# An antibody Fv against the sheet face of PaaJ

The binder covers a run of strands, their adjoining loops and the edge of a helix on the phenylacetate-CoA oxygenase subunit PaaJ from Actinomycetes. This surface mixes charged, polar and nonpolar side chains. All structures and outcomes here are a model's predictions, unverified by experiment.

Target sequence: MVNALYDVVAAVKDPELPVITIAELGVLRGVSTQDGHVTVTITPTYSGCPAMDAIKSDIERALAKVGHTDVEVVTKLSPAWSTDMISESGRAALAKSGIAPPSAHDPACPQCASSKVMQISRYASTPCQSLWKCHGCAEPFNAVKTI

Starting design: VH: EVQLQESGPSLVKPSQTLSLTCSVTGDSITHTEWSWIRKFPGNKLEYMGYIAINGGTYYHPSLKSRISITRDTSKNQHYLQLSSVTTEDTATYYCANNNLDYWGEGTLVTVSA VL: DIVLTQSPATLSVTPGDSVSLSCRASQSVDNYLHWYQQKSHESPRLLIKYASRSASGIPSRFSGSGSGTDFTLSINSVETEDFGMYFCQQNLVDPYTFGGGTKLEIK

Folding the sequences together gives this model.
């Protein structure tokens, strides 16, 4: 029972990075059940993240589909999320979709693995991503910022 | 129903390592974060640290040099080790879940020569 | 570290009285303030989470209020099983801290 609920919640996608689940992103901090009451603990990736309301709604919807409506989604702010919380499978999912996973240094191109890259903008489609150009294959790409 | 039970020696000598086990039944320890808390004589509570879903740990800064929280997912147990203990480490030790809404029964550990 | 100061240290009451327990934080903890009850020889029991939300299975006579730095736990019509220790706890800022406790005892 409880293992199945964890798997349901863990499969919810991040609305800003829909190629990755909230578990892979490190946003999911826990799922617990007490007397039929389900508590899901999540953490935002940055301060003021509007996606948290969407994630909460998606979690509630996913659990309702499997018969659980007594659900509380709580936000844990400490410790603060960091890119180190992204799982190996999450990093692979980002790279497969053409988004460079976070790196301590300049990202490698997700298409050709070249390290010859240049940042075009500090901000891409979301505040958590930056825009780069690969000089190896001439393709632009987004990268997740390290924090 | 999730149940937590602490176990380990009730008496530890100064300078030794205090080692405790939290056994969890009713859920996988990989589904949430697990905490250690202690209560000193005089009813003072101290949050000691936790182990996260990914196995990463957080420790109270005053304990960082002496504390280790680990887990064995195949046994569904997590562990507290506190090295170089003194009589000031005498307390009742509790394990709990991430939101501190589920606590074990606690185990008194006395540090005495 | 965020210091949580609970007052009074001891509160002596007769069953049926209504009481309020105070917790003051040394800096804002927003609503990341939680209340626990601990009776003799028992583990702490979560009563109120996030300043004002009742935990599962908690009698309605317990309620919480406040935000930021000043928080109150109210017990309407104290019952004999309510006597014991009450702690506030914050989990906004590492390290998480507890208050020093209020003992609720029979007059």
């Amino acid at each position: 029972m409880v293992n199945a609920l964890y798997d349901v919640v863990a499969a919810v996608k991040d609305p800003e990075l829909p190629v990755i689940t909230i578990a892979e992103l490190g946003v999911l901090r826990g799922v617990s059940t007490q007397d039929g009451h389900v508590t899901v603990t999540i953490t935002p990736t940055y301060s003021g993240c509007p996606a948290m309301d969407a994630i909460k709604s998606d979690i509630e919807r996913a659990l309702a589909k499997v018969g659980h409506t007594d659900v509380e989604v709580v936000t844990k702010l400490s410790p603060a999320w960091s890119t180190d919380m992204i799982s190996e499978s999450g990093r692979a999912a980002l790279a497969k979709s053409g988004i460079a996973p976070p790196s301590a240094h300049d990202p490698a191109c997700p298409q050709c693995a070249s390290s010859k890259v240049m940042q075009i903008s500090r901000y891409a489609s979301t505040p958590c991503q930056s825009l780069w150009k690969c000089h190896g294959c001439a393709e632009p790409f987004n990268a997740v910022k390290t924090i | 129903e999730v149940q937590l039970q602490e176990s380990g020696p009730s008496l530890v000598k100064p300078s030794q390592t205090l080692s405790l086990t939290c056994s969890v039944t009713g859920d996988s320890i990989t589904h949430t974060e697990w905490s250690w808390i202690r209560k000193f004589p005089g009813n003072k509570l101290e949050y000691m640290g936790y182990i996260a879903i990914n196995g990463g740990t957080y420790y109270h800064p005053s304990l960082k040099s002496r504390i280790s929280i680990t887990r064995d997912t195949s046994k569904n147990q997590h562990y507290l080790q506190l090295s170089s203990v003194t009589t000031e480490d005498t307390a009742t030790y509790y394990c709990a879940n991430n939101n501190l809404d589920y606590w074990g029964e606690g185990t008194l550990v006395t540090v005495s020569a | 570290d965020i210091v949580l100061t609970q007052s009074p240290a001891t509160l002596s009451v007769t069953p049926g009285d209504s009481v309020s327990l105070s917790c003051r934080a040394s800096q804002s903890v927003d609503n990341y303030l939680h209340w626990y009850q601990q009776k003799s020889h028992e583990s702490p029991r979560l009563l109120i989470k996030y300043a004002s939300r009742s935990a599962s299975g908690i009698p309605s006579r317990f309620s919480g209020s406040g935000s930021g730095t000043d928080f109150t736990l109210s017990i309407n019509s104290v019952e004999t099983e309510d006597f014991g220790m009450y702690f506030c706890q914050q989990n906004l800022v590492d390290p998480y801290t507890f208050g020093g406790g209020t003992k609720l005892e029979i007059k």

Numbering is sequential along each chain. Binder residues are marked VH or VL, and all others belong to the target. Each trial alters the template, the best design so far, and is compared with it.

## The heavy-chain loops

Problem: VH E33, in CDR-H1, lies against target R29 and forms salt bridges with R29 and K76. What does VH E33R do?

Solution: The variant is far less likely to bind, by the model, and has no reliable pose. Arginine probably brings repulsion where glutamate paired with two positive charges.

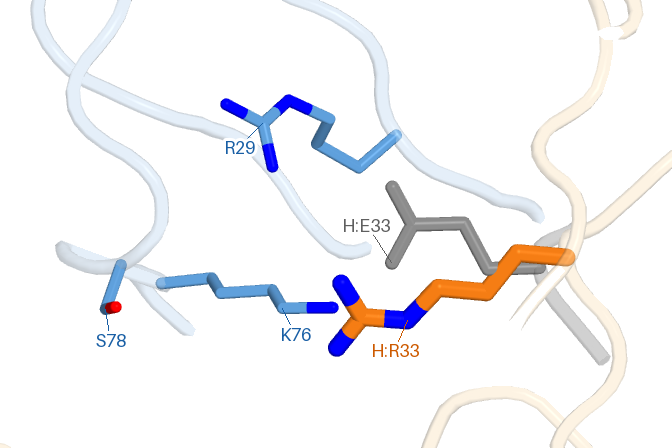
VH E33R, overlaid on the earlier pose near target R29, K76 and S78, with the old side chain gray, the new one orange and target residues blue. These views use one predicted model apiece and draw its polar contacts as dashes; the text follows the consensus of the predictions, so the two can differ.

Problem: VH Y50, in CDR-H2, rests on target P79. How does VH Y50W compare?

Solution: It scores about level with the template, which stays. Tryptophan also rests on P79, suggesting that either ring can cover the proline.

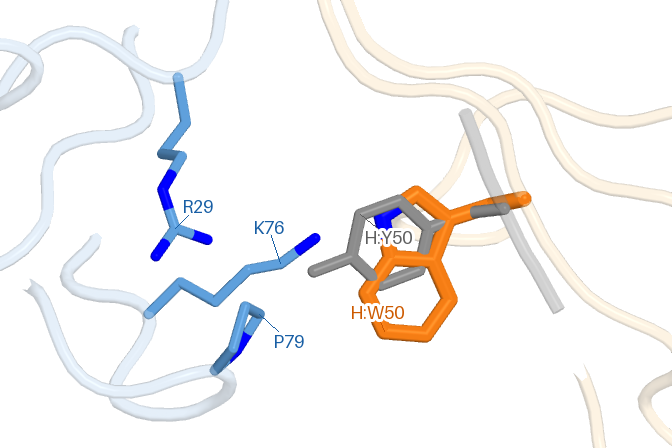
VH Y50W with target R29, K76 and P79.

Problem: VH T30, in CDR-H1, grazes Y6 on the target's helix. What follows from VH T30W?

Solution: This is a predicted loss. The model cannot place the binder with confidence, perhaps because the large ring lacks room beside the helix.

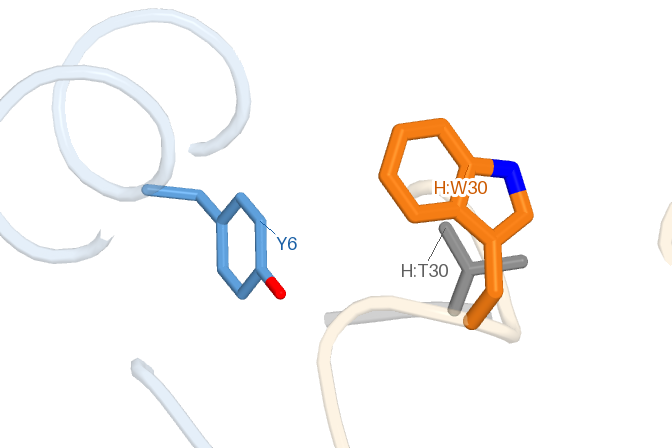
VH T30W with target Y6.

Problem: VH N98, in CDR-H3, hydrogen-bonds to target T41. How does VH N98L fare?

Solution: The variant is expected to be a stronger binder and becomes the template. Leucine gives up the hydrogen bond but nestles against R29, T41 and K76. Arginine and lysine have long hydrocarbon stems, and covering these is probably worth more than the lost bond.

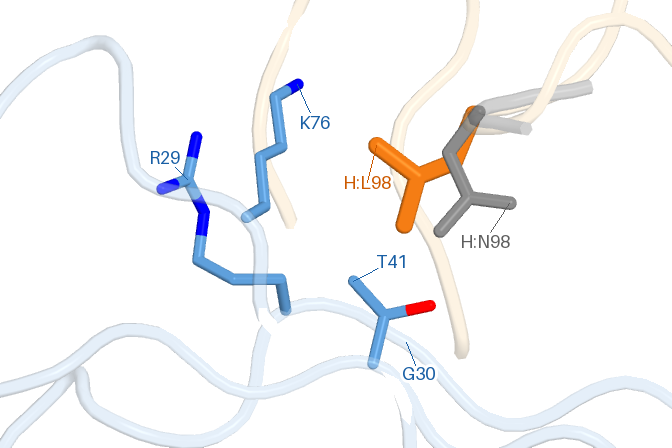
VH N98L with target R29, G30, T41 and K76.

## Around the target's P79 loop and Y6 helix

Problem: VH Y58, in CDR-H2, has no lasting contact with the target. What comes of VH Y58E?

Solution: The prediction hardly moves, and the template stays. Glutamate only brushes P79, which offers no charge to pair with. Elsewhere, VL Y32 loses its packing on T75, and VL Y96 on K76, at no evident cost.

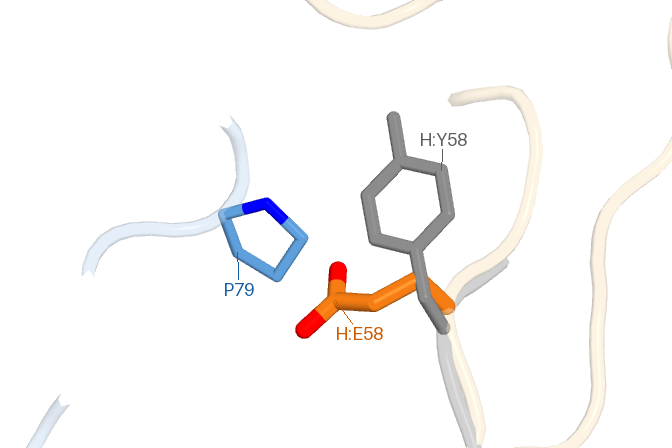
VH Y58E with target P79.

Problem: VL V93, in CDR-L3, lightly touches target S78. What is the effect of VL V93I?

Solution: The two designs score alike, so valine remains. Isoleucine touches S78 just as lightly, and its extra carbon seems to find nothing to cover.

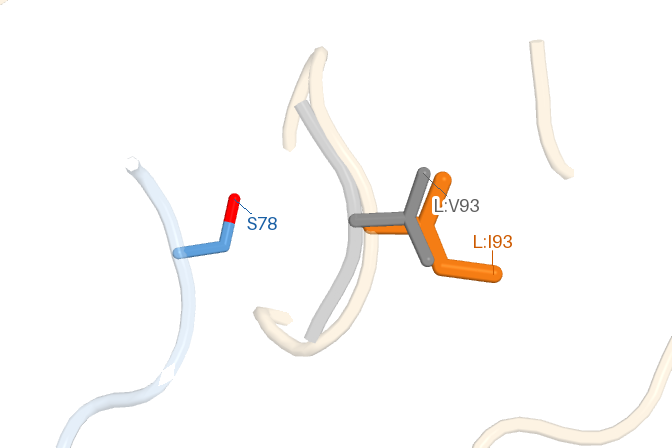
VL V93I with target S78.

Problem: VH H31, in CDR-H1, leans on target N3 and Y6, and its backbone hydrogen-bonds to that of V31. Where does VH H31T rank?

Solution: It scores below the template. Threonine keeps these contacts, and VH I53 even gains one with Y6, so the contacts do not explain the drop.

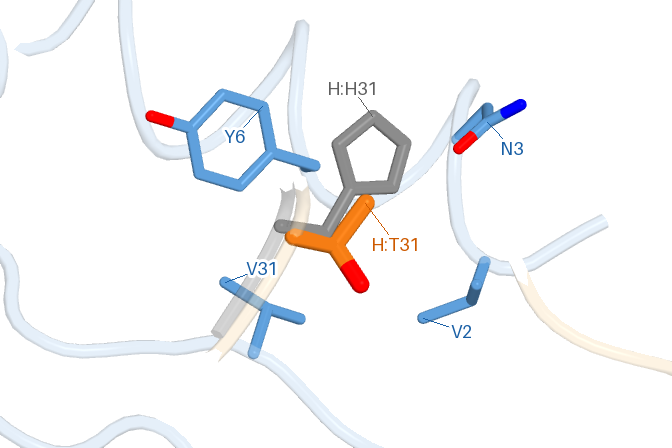
VH H31T with target V2, N3, Y6 and V31.

Problem: VH A52, in CDR-H2, makes no consistent target contact. What happens with VH A52L?

Solution: The model gives a predicted gain, and this variant is the new template. Leucine reaches P79, while VL S56 gains contact with Q34. The longer side chain likely helps by burying nonpolar proline surface that alanine could not reach.

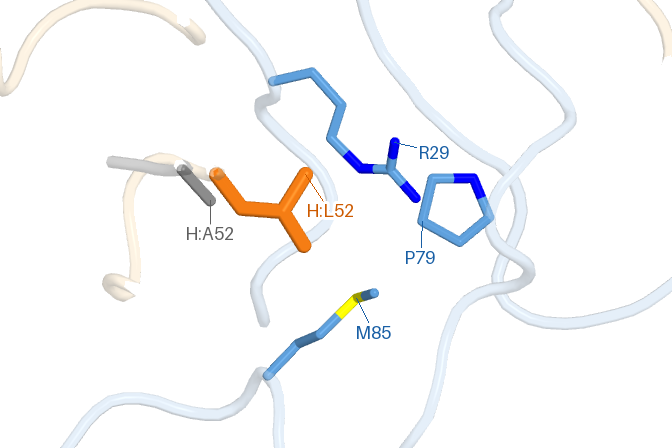
VH A52L with target R29, P79 and M85.

## Across the strands and their borders

Problem: VH L52 sits on target P79, VH N99 in CDR-H3 hydrogen-bonds to T41, and VL L92 in CDR-L3 presses on L77. How do VH L52A, VH N99Y and VL L92W fare together?

Solution: The predicted loss is large, and no dependable pose emerges. Returning to alanine undoes the previous gain, but earlier designs docked with it. Crowding by one or both new rings may account for the rest.

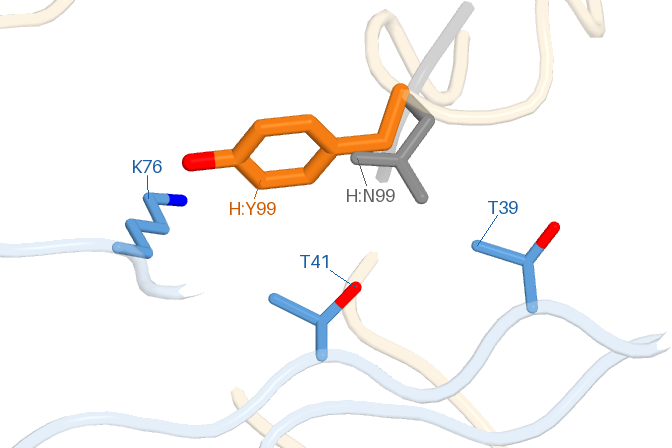
VH N99Y with target T39, T41 and K76.

Problem: VH N54 in CDR-H2 skims target D84 and M85, VH D101 in CDR-H3 skims S32 and Q34, and VL Y50 in CDR-L2 covers V74. What do VH N54L, VH D101S and VL Y50V do in combination?

Solution: A much weaker binder is expected, with its placement uncertain. Valine may be too short to cover V74, though none of the three changes can be singled out.

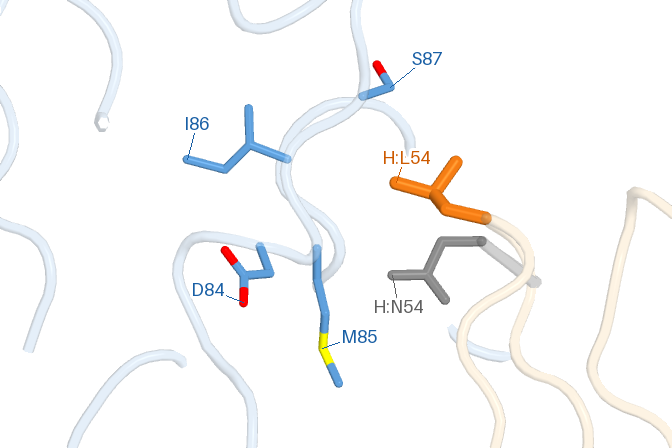
VH N54L with target D84, M85, I86 and S87.

Problem: VH G26, in CDR-H1, has no stable target contact, VH Y50 rests on P79, and VH D101 lies at the fringe of S32 and Q34. What results from VH G26S, VH Y50F and VH D101E?

Solution: This set scores far below the template and yields no trustworthy pose. The contacts offer little explanation. Replacing glycine or lengthening aspartate could disturb a loop's shape, and phenylalanine lacks tyrosine's hydroxyl, but the effects are not separated.

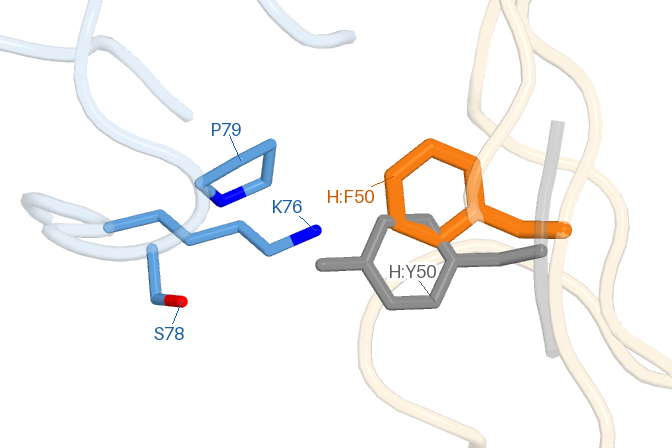
VH Y50F, overlaid on the earlier pose near target K76, S78 and P79.

## Beside the target's R29 strand

Problem: VH T32, in CDR-H1, grazes target R29, G30 and V31. VH E33 pairs with R29 and K76, and VH I53 in CDR-H2 lies on R29. What comes of VH T32I, VH E33A and VH I53T?

Solution: By the model, binding is far less likely, and the pose is unresolved. Losing the salt bridges is a plausible cause, consistent with VH E33R, although the other changes may contribute.

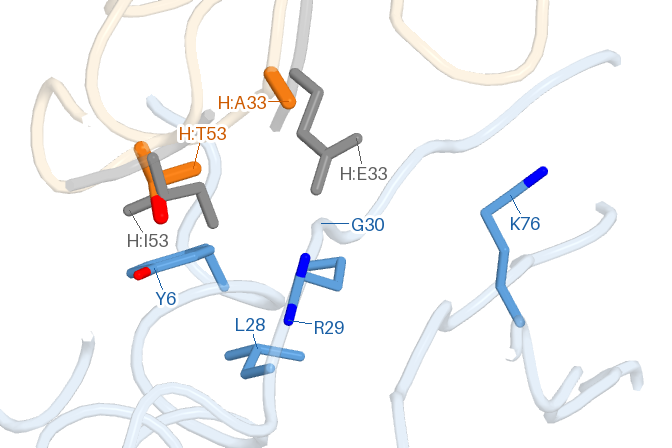
VH I53T and VH E33A with target Y6, L28, R29, G30 and K76.

Problem: VH I53 contacts target R29. How does VH I53F compare?

Solution: The model sees essentially no difference, so isoleucine stays. Phenylalanine spreads over target G26, R29 and M85, and VH N54 gains a hydrogen bond to the D84 backbone. However, VH E33 loses its salt bridge to K76, which may cancel the benefit.

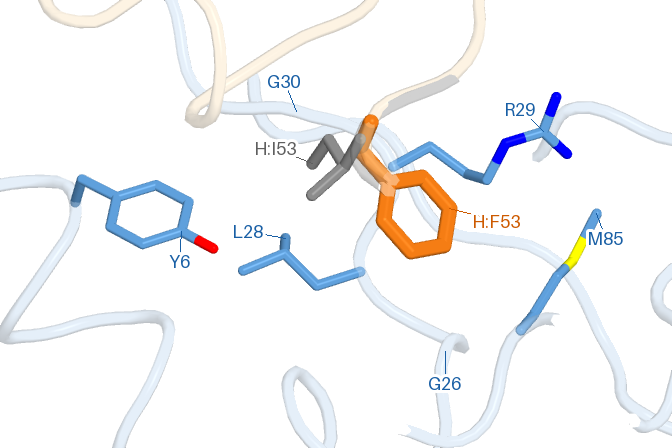
VH I53F with target Y6, G26, L28, R29, G30 and M85.

Problem: VH T32 grazes target R29, G30 and V31, VH Y58 makes no regular contact, and VL R53 in CDR-L2 forms a salt bridge with E72. What do VH T32Q, VH Y58V and VL R53K do together?

Solution: The variant scores above the template and replaces it. Glutamine settles on G30, valine meets P79, and lysine preserves the E72 bridge. New hydrogen bonds join the backbones of VH E33 and R29, and link VH Y50 to the S78 backbone. A closer fit in both regions may explain the predicted gain, but no single change can take the credit.

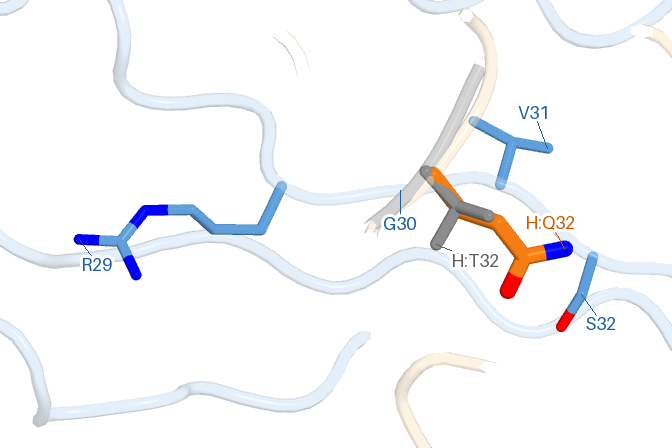
VH T32Q with target R29, G30, V31 and S32.

## What this surface wants

The best design carries VH T32Q, VH A52L, VH Y58V, VH N98L and VL R53K. It scores far above the start, and its interface is predicted with confidence.

Final design: VH: EVQLQESGPSLVKPSQTLSLTCSVTGDSITHQEWSWIRKFPGNKLEYMGYILINGGTVYHPSLKSRISITRDTSKNQHYLQLSSVTTEDTATYYCANLNLDYWGEGTLVTVSA VL: DIVLTQSPATLSVTPGDSVSLSCRASQSVDNYLHWYQQKSHESPRLLIKYASKSASGIPSRFSGSGSGTDFTLSINSVETEDFGMYFCQQNLVDPYTFGGGTKLEIK

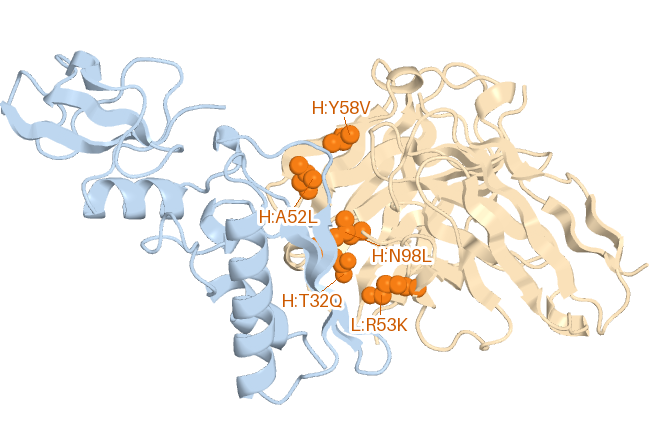
The final complex, with the target pale blue, the binder pale orange and side chains that differ from the start as orange spheres.

The predictions favor an acid at VH 33 to pair with target R29 and K76, and leucine at VH 98 against their stems. Around P79 they favor nonpolar cover: leucine at VH 52 and tyrosine or tryptophan at VH 50, with valine at VH 58 supported only in combination. VH 31 does better with histidine than threonine, while VH 53 accepts isoleucine or phenylalanine.

Other modelled contacts persist without having been tested individually. VH N99 hydrogen-bonds to T41, and positive side chains at VL 49 and VL 53 pair with E72. VL Y32, VL Y50, VL L92 and VL Y96 cover the target from V74 to S78.

The model disfavors positive charge at VH 33 and tryptophan at VH 30. Combinations that remove the VH 33 acid, alter VH D101, or put large rings at VH 99 and VL 92 also fare poorly, though the responsible changes remain uncertain.